Substitutions in a minibinder against an Erwinia aphidicola phage-associated protein

The target was the ECs1072 family phage-associated protein from Erwinia aphidicola.

Target sequence: MSDYHNLLFSIRSRICDNRNMSHSAYYTGSQQDNQIRNRTAAVFILEMVLHRHRVKYGTIFNPLEGKAALNHLIFIKTKWLPEDIRSLSFEDALFVIQDG

Starting binder sequence: MSEDEIAERLLRLLRDLQRAARNGESAEEVAAIVDRAIALLPPGYAAVVRDYRRRHGLPESPEARRLAERVVFRRPEPFF

Here is the predicted structure of the unmutated complex.
């Protein structure tokens, strides 16, 4: 299993745990299974975007750890106040970073 | 390909993924988008895996990971 596939599995497992759902791998095509698959893919791609963002803009004094990278990316695109940025839902944050 | 071009393509793939999710597209389309995202990434992705695990408290060893999975998810981090 490649490191990227291991990462996808880790992301899926965390999403299932956060929702108190079984980790069992099933490919039933159910709406629930599809939602987990879609969320896992979205988080995976987002993590790649944020890693590269940290490499580009992170410093020893502000490495943009955790959610800070996402908030910084949103700030560059919007120039909104930090408090307004921090209040965004996950879905709204994804919408904002893709506009452009 | 420059880093800026890679980032733009990744964001476009994220948009494609959200559109696919809204339209109820198949698991195959989602997997294809993920495969395209992986193809844009250089070798050396270990830093990305390590960064994700560090941010979410997941250790790098299987033994420590199993322990962290038992403990951490009682108080889940709201980010993602």
């Amino acid at each position: 299993m490649s490191d990227y596939h291991n990462l996808l599995f880790s992301i899926r497992s965390r999403i299932c745990d956060n929702r108190n759902m079984s980790h069992s791998a099933y490919y039933t095509g159910s709406q629930q299974d599809n939602q987990i698959r879609n969320r896992t893919a979205a988080v995976f791609i987002l993590e790649m975007v944020l890693h590269r963002h940290r490499v580009k803009y992170g410093t020893i004094f502000n490495p943009l750890e955790g959610k800070a990278a996402l908030n910084h990316l949103i700030f560059i695109k919007t120039k909104w106040l930090p408090e307004d940025i921090r209040s965004l839902s996950f879905e709204d944050a994804l919408f904002v970073i893709q506009d452009g | 390909m420059s880093e800026d071009e890679i980032a733009e393509r990744l964001l476009r793939l994220l948009r494609d993924l959200q559109r696919a999710a809204r339209n109820g597209e198949s698991a195959e389309e989602v997997a294809a988008i993920v495969d395209r995202a992986i193809a844009l990434l250089p070798p050396g992705y270990a830093a990305v895996v390590r960064d994700y695990r560090r941010r979410h408290g997941l250790p790098e060893s299987p033994e420590a990971r199993r322990l962290a999975e038992r403990v951490v998810f009682r108080r889940p981090e709201p980010f993602f």

All structures and effects on binding described here came from a prediction model, not from laboratory measurement.

1. R55Q ranked about level with the starting design, which was retained. In helix 3, the binder's Arg55 had formed a salt bridge with target Glu47 while lying near the like-charged Arg54. Glutamine instead packed against target Arg54 and Glu65 and hydrogen-bonded to the Gly66 backbone. Giving up an attraction and a repulsion together may have balanced out.

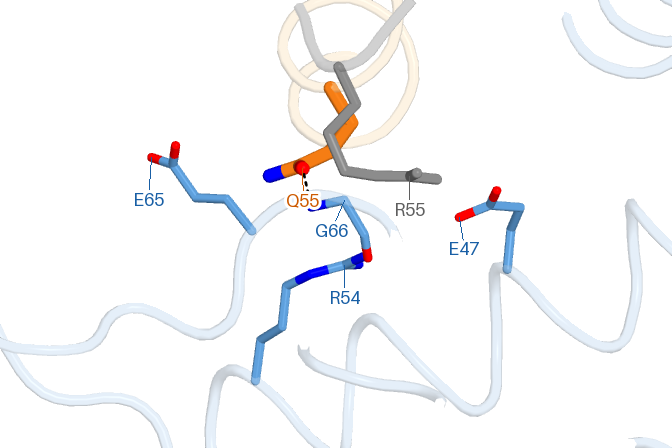
R55Q, with the old side chain in gray, the new one in orange and target Glu47, Arg54, Glu65 and Gly66 in blue. These views use one predicted model apiece and draw its polar contacts as dashes; the text counts only contacts that most of the models share.

2. L41F was predicted to bind worse than the starting design and was dropped. Either side chain at this binder loop position lay against target Tyr4 and Met48. Elsewhere, binder Glu3 lost contact with target Arg52, and binder Arg54 lost its salt bridge to target Glu65. The larger, rigid ring may have disturbed the fit.

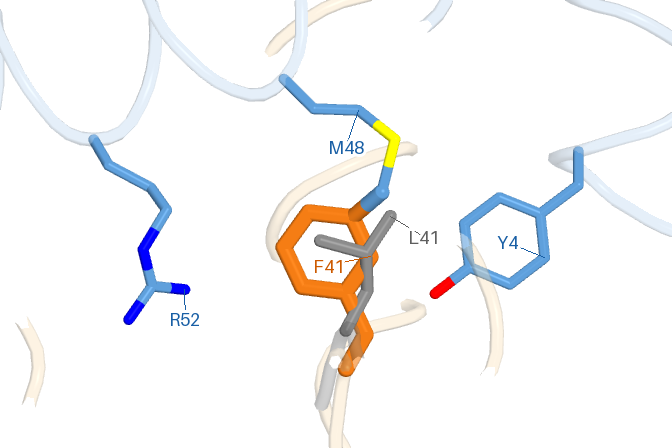
L41F with target Tyr4, Met48 and Arg52.

3. F79Y outperformed the starting design in silico and became the best design so far. Near the binder's C-terminus, Phe79 had rested on target Leu50, Lys67 and Leu70. Tyrosine exchanged Leu70 for Val43, Leu46, Glu47, Gly66 and Phe90, and hydrogen-bonded to Glu47. An aromatic ring with a polar tip plausibly suited this hydrophobic patch bordered by an acid, although binder Asp4 and Pro42 lost polar contacts.

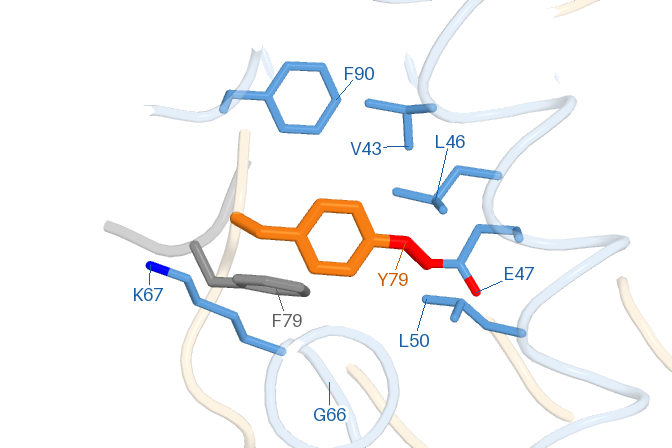
F79Y with target Val43, Leu46, Glu47, Leu50, Gly66, Lys67 and Phe90.

4. With A27P/V30L, predicted binding was weaker than for design 3, and the pair was discarded. Both original residues, in binder helix 2, had touched target Arg37. Proline kept that contact, whereas leucine lay against target Asn38 instead. Proline's backbone constraint or leucine's extra bulk could have been responsible, but neither was tested alone.

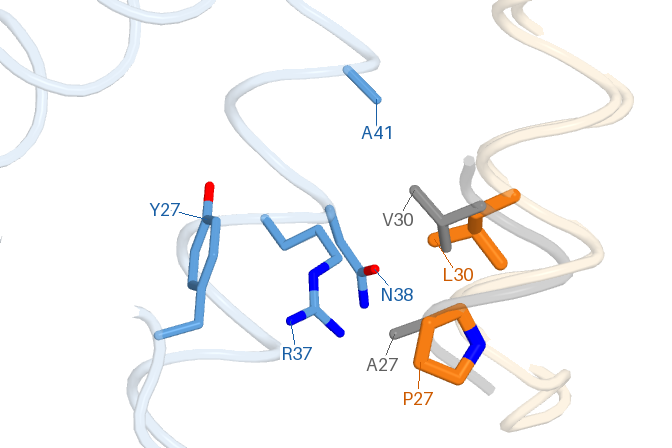
A27P/V30L with target Tyr27, Arg37, Asn38 and Ala41.

5. I38L/Y79W scored below design 3 and was not kept. Leucine in binder helix 2 preserved isoleucine's packing on target Tyr4 and Phe44 but not Met1. Tryptophan merely grazed target Lys67, forfeiting tyrosine's broad packing and its hydrogen bond to Glu47, and the binder shifted. The indole may have been too large for the site, though its effect could not be separated from leucine's.

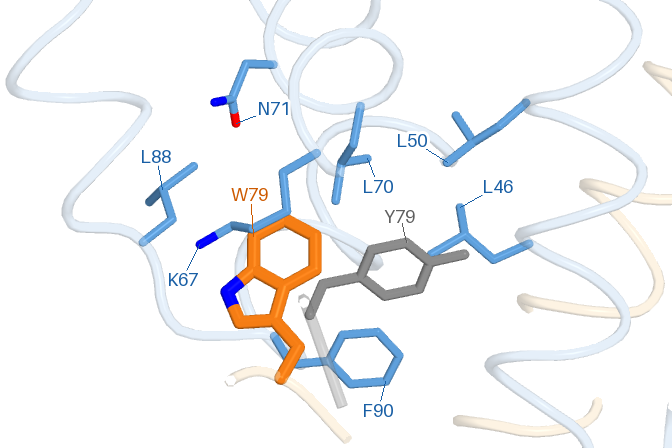
Y79W with target Leu46, Leu50, Lys67, Leu70 and Phe90.

6. A46K/F80D was predicted to bind better than design 3 and replaced it as the best design so far. In binder helix 3, Ala46 had scarcely reached target Tyr4; lysine packed against Asp3 and Tyr4, and its backbone hydrogen-bonded to Tyr4. The terminal Phe80 had lain on target Arg14, Ile15 and Val43, while aspartate found no lasting partner. The binder repositioned, adding contacts from its Tyr45, Tyr52 and Phe73 to target His51, Ser10 and Leu8, respectively. Better seating of helix 3 may have outweighed the lost phenylalanine, but the credit belonged to the pair.

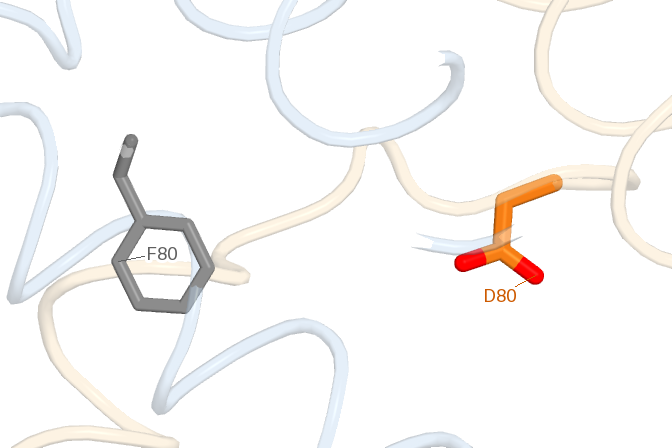
F80D, with the old binder laid onto the new pose and no target residue near enough to draw.

7. A21V/A27G left predicted binding essentially unchanged, so design 6 stood. Valine in binder helix 1 touched target Asn38 as alanine had, while glycine all but gave up the contact with target Arg37. Binder Phe73 also left target Leu8. These contacts appeared to contribute little.

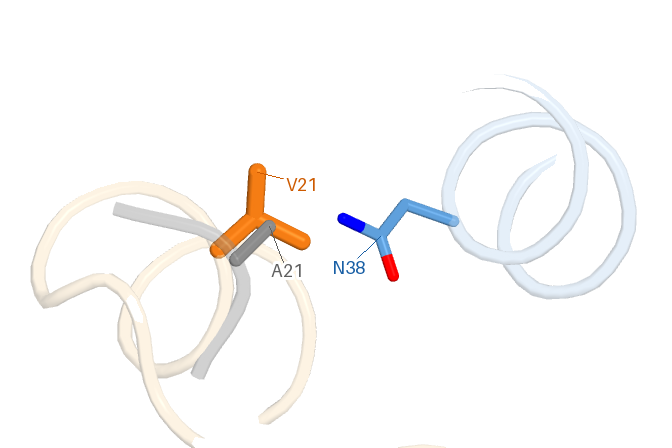
A21V with target Asn38.

8. V71R ranked alongside design 6 and was not adopted. In binder helix 4, Val71 had only brushed target Ser24, and arginine made no persistent contact, which probably explained the tolerance. In a shifted pose, binder Tyr79 engaged target Val43, Leu46 and Glu47, while binder Phe73 lost target Leu8.

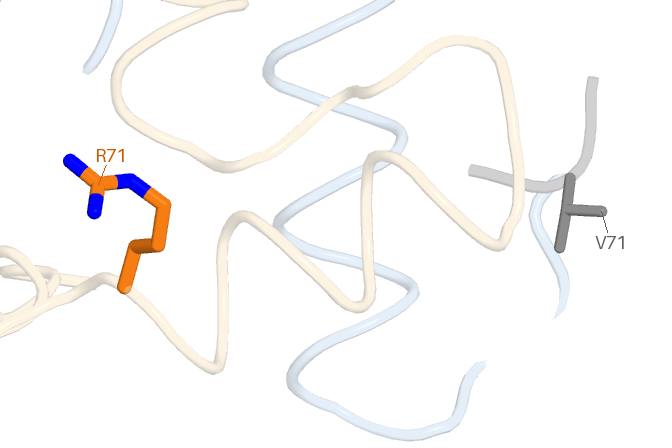
V71R, with the old binder laid onto the new pose and no target residue within drawing range.

9. K46R scored about the same as design 6, and lysine stayed. Arginine preserved the packing and backbone hydrogen bond to target Tyr4 and formed a salt bridge with target Asp3. As the binder moved, its Tyr79 gained contacts, but its Arg55 lost a salt bridge to target Glu65 and its Phe73 left target Leu8. Either long, basic side chain seemed to suit position 46.

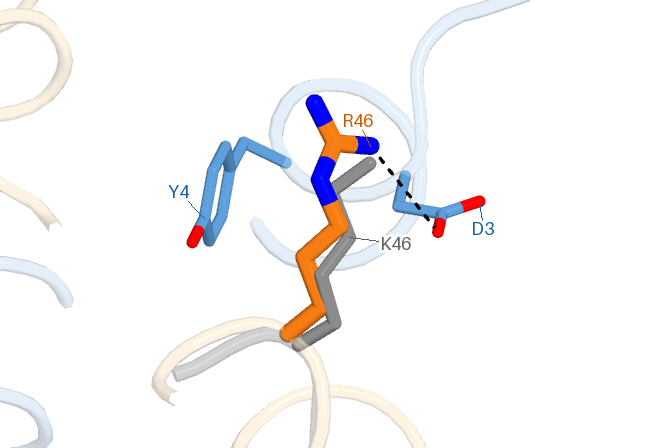
K46R with target Asp3 and Tyr4.

10. A21V alone was predicted to bind much as design 6 did and was set aside. Valine again took over alanine's contact with target Asn38, and binder Phe73 again parted from target Leu8. The added methyl groups found no new partner.

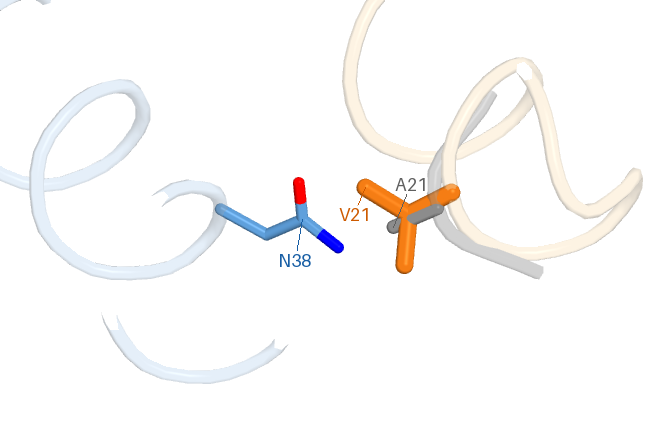
A21V alone with target Asn38.

11. Predicted binding was far weaker with E3Q/Y52F than with design 6, and the pair was rejected. Glutamine in binder helix 1 still lay against target Arg52 and added a backbone hydrogen bond, but lacked glutamate's complementary charge. Phenylalanine in helix 3 kept target Leu7, Ile11 and Glu47 but lost Ser10. The binder shifted, separating its Lys46 from target Tyr4 and its Tyr45 from target His51. The missing charge, the missing hydroxyl or both may have unsettled the interface.

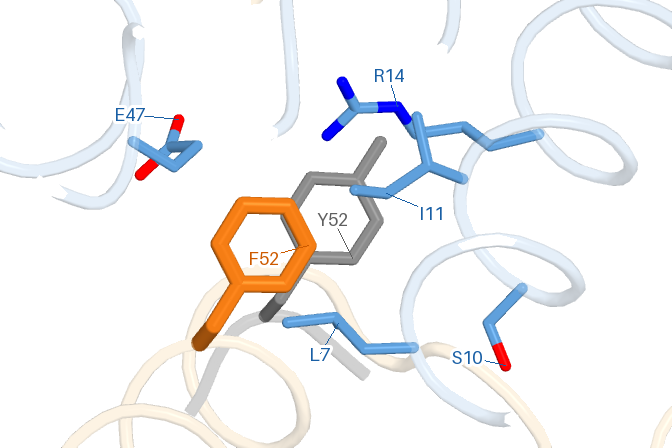
Y52F with target Leu7, Ser10, Ile11, Arg14 and Glu47.

12. Y45M/V71L ranked far worse than design 6 and was abandoned. Binder Tyr45 had packed on target Met48 and His51; methionine kept His51 but traded Met48 for Tyr4, with which binder Lys46 lost its packing and hydrogen bond. Leucine at binder position 71 reached target Phe9. Since that position had tolerated arginine, losing the aromatic ring was the likelier cause, though this was not isolated.

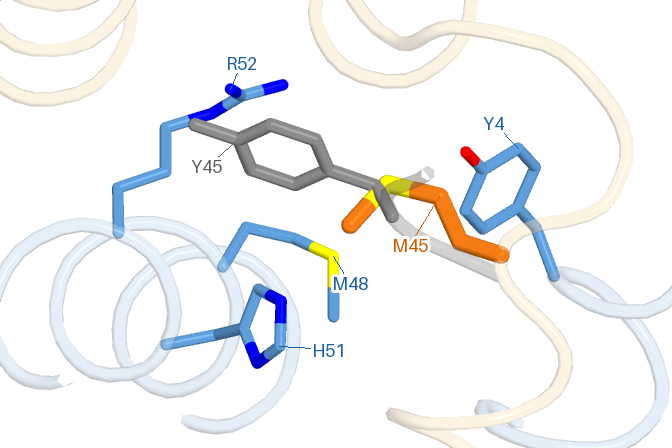
Y45M with target Tyr4, Met48, His51 and Arg52.

13. A27G alone performed on a par with design 6 in silico and was not carried forward. Removing the binder's methyl group left only a glancing contact with target Arg37. As in design 7, that packing appeared dispensable.

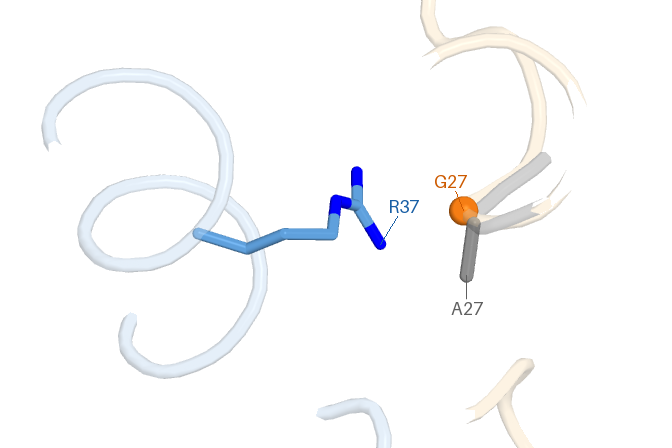
A27G with target Arg37.

14. L17M/V48F underperformed design 6 in silico and was discarded. Methionine in binder helix 1 kept leucine's contacts with target Ala41 and Ala42 and added Asn38. Phenylalanine in helix 3 kept target His51 but left Met48 for Leu7 and Glu47. Binder Leu10 and Tyr52 lost target Ile45 and Ser10, respectively, and binder Lys46 lost its hydrogen bond. Despite some new contacts, one or both replacements may have disrupted close packing.

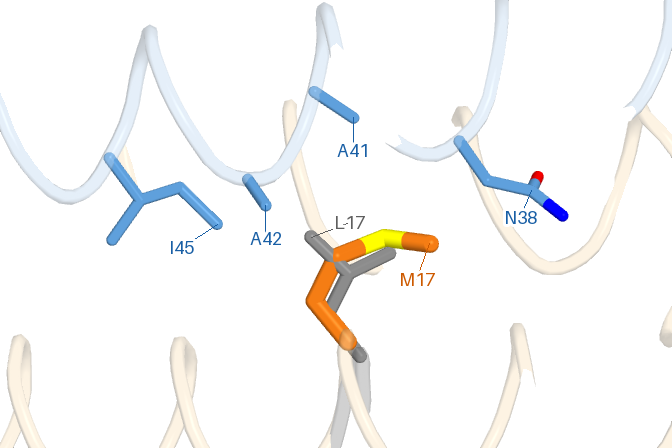
L17M with target Asn38, Ala41, Ala42 and Ile45.

15. G44E made no appreciable difference to predicted binding, and design 6 remained in place. Glycine and glutamate alike, in binder helix 3, only skimmed target His51, suggesting a peripheral position. Binder Arg55 lost its salt bridge to target Glu47 at no evident cost.

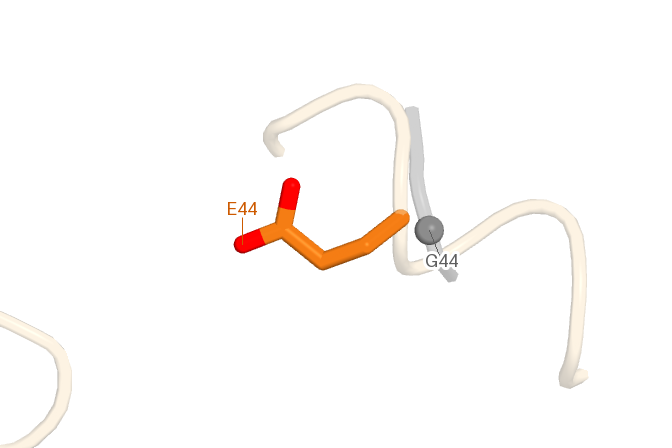
G44E, with no target residue close enough to be drawn.

16. V49F/R74Y scored far below design 6 and was not kept. In binder helix 3, phenylalanine met the same target residues as valine: Asp3, Tyr4 and Leu7. In the binder's terminal loop, Arg74 had lacked a steady partner, and tyrosine just grazed target Gly66. The binder moved, its Lys46 leaving target Tyr4 and its Phe73 leaving target Leu8. Crowding at position 49 was a plausible but unproven cause.

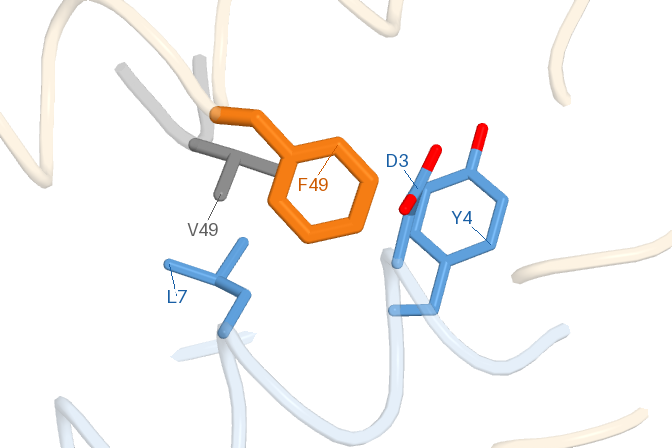
V49F with target Asp3, Tyr4 and Leu7.

The best design overall was design 6, carrying A46K/F79Y/F80D. It ranked far better than the starting design, and its interface was predicted with confidence.

Final binder sequence: MSEDEIAERLLRLLRDLQRAARNGESAEEVAAIVDRAIALLPPGYKAVVRDYRRRHGLPESPEARRLAERVVFRRPEPYD

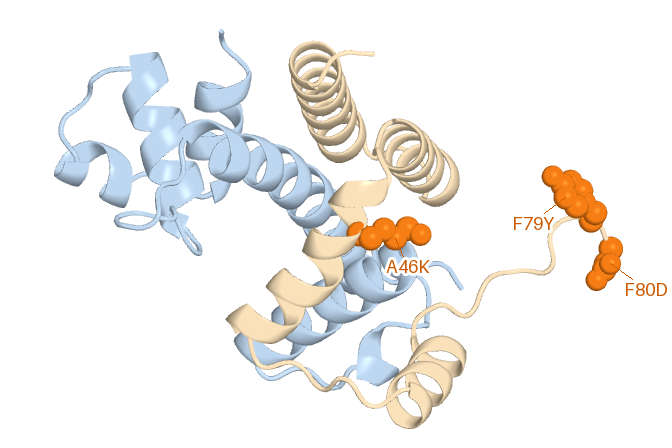
The final complex, with the target in pale blue, the binder in pale orange and side chains that differ from the start as orange spheres.

The predictions favored a hydrophobic core of moderately sized side chains. Binder Leu10, Leu11, Leu14 and Leu17 covered target Ala41, Ala42, Ile45, Met48, Val49, Leu94 and Ile97, while binder Val34, Ile38 and Leu41 covered the surface around target Tyr4 and Phe44. At the edges, binder Asp4 paired with target Arg52 and Lys56, and binder Arg15 and Gln18 hydrogen-bonded to target Gln98. Most of these positions were never varied.

In binder helix 3, the predictions favored lysine or arginine at 46, facing target Asp3 and Tyr4, tyrosines at 45 and 52, and compact valines at 48 and 49, although the evidence came mostly from paired substitutions. Every design that lost the hydrogen bond from position 46 to target Tyr4 ranked worse. Tyrosine at binder position 79 gave the only gain traceable to a single substitution, yet its contacts varied with the pose and were not a steady part of the final interface. Binder positions 21, 27, 44, 55 and 71 each tolerated a change without benefit. The chief thing to avoid, by these predictions, was a larger aromatic side chain where packing already existed: every design that placed one at binder position 41, 48, 49 or 79 scored below its parent.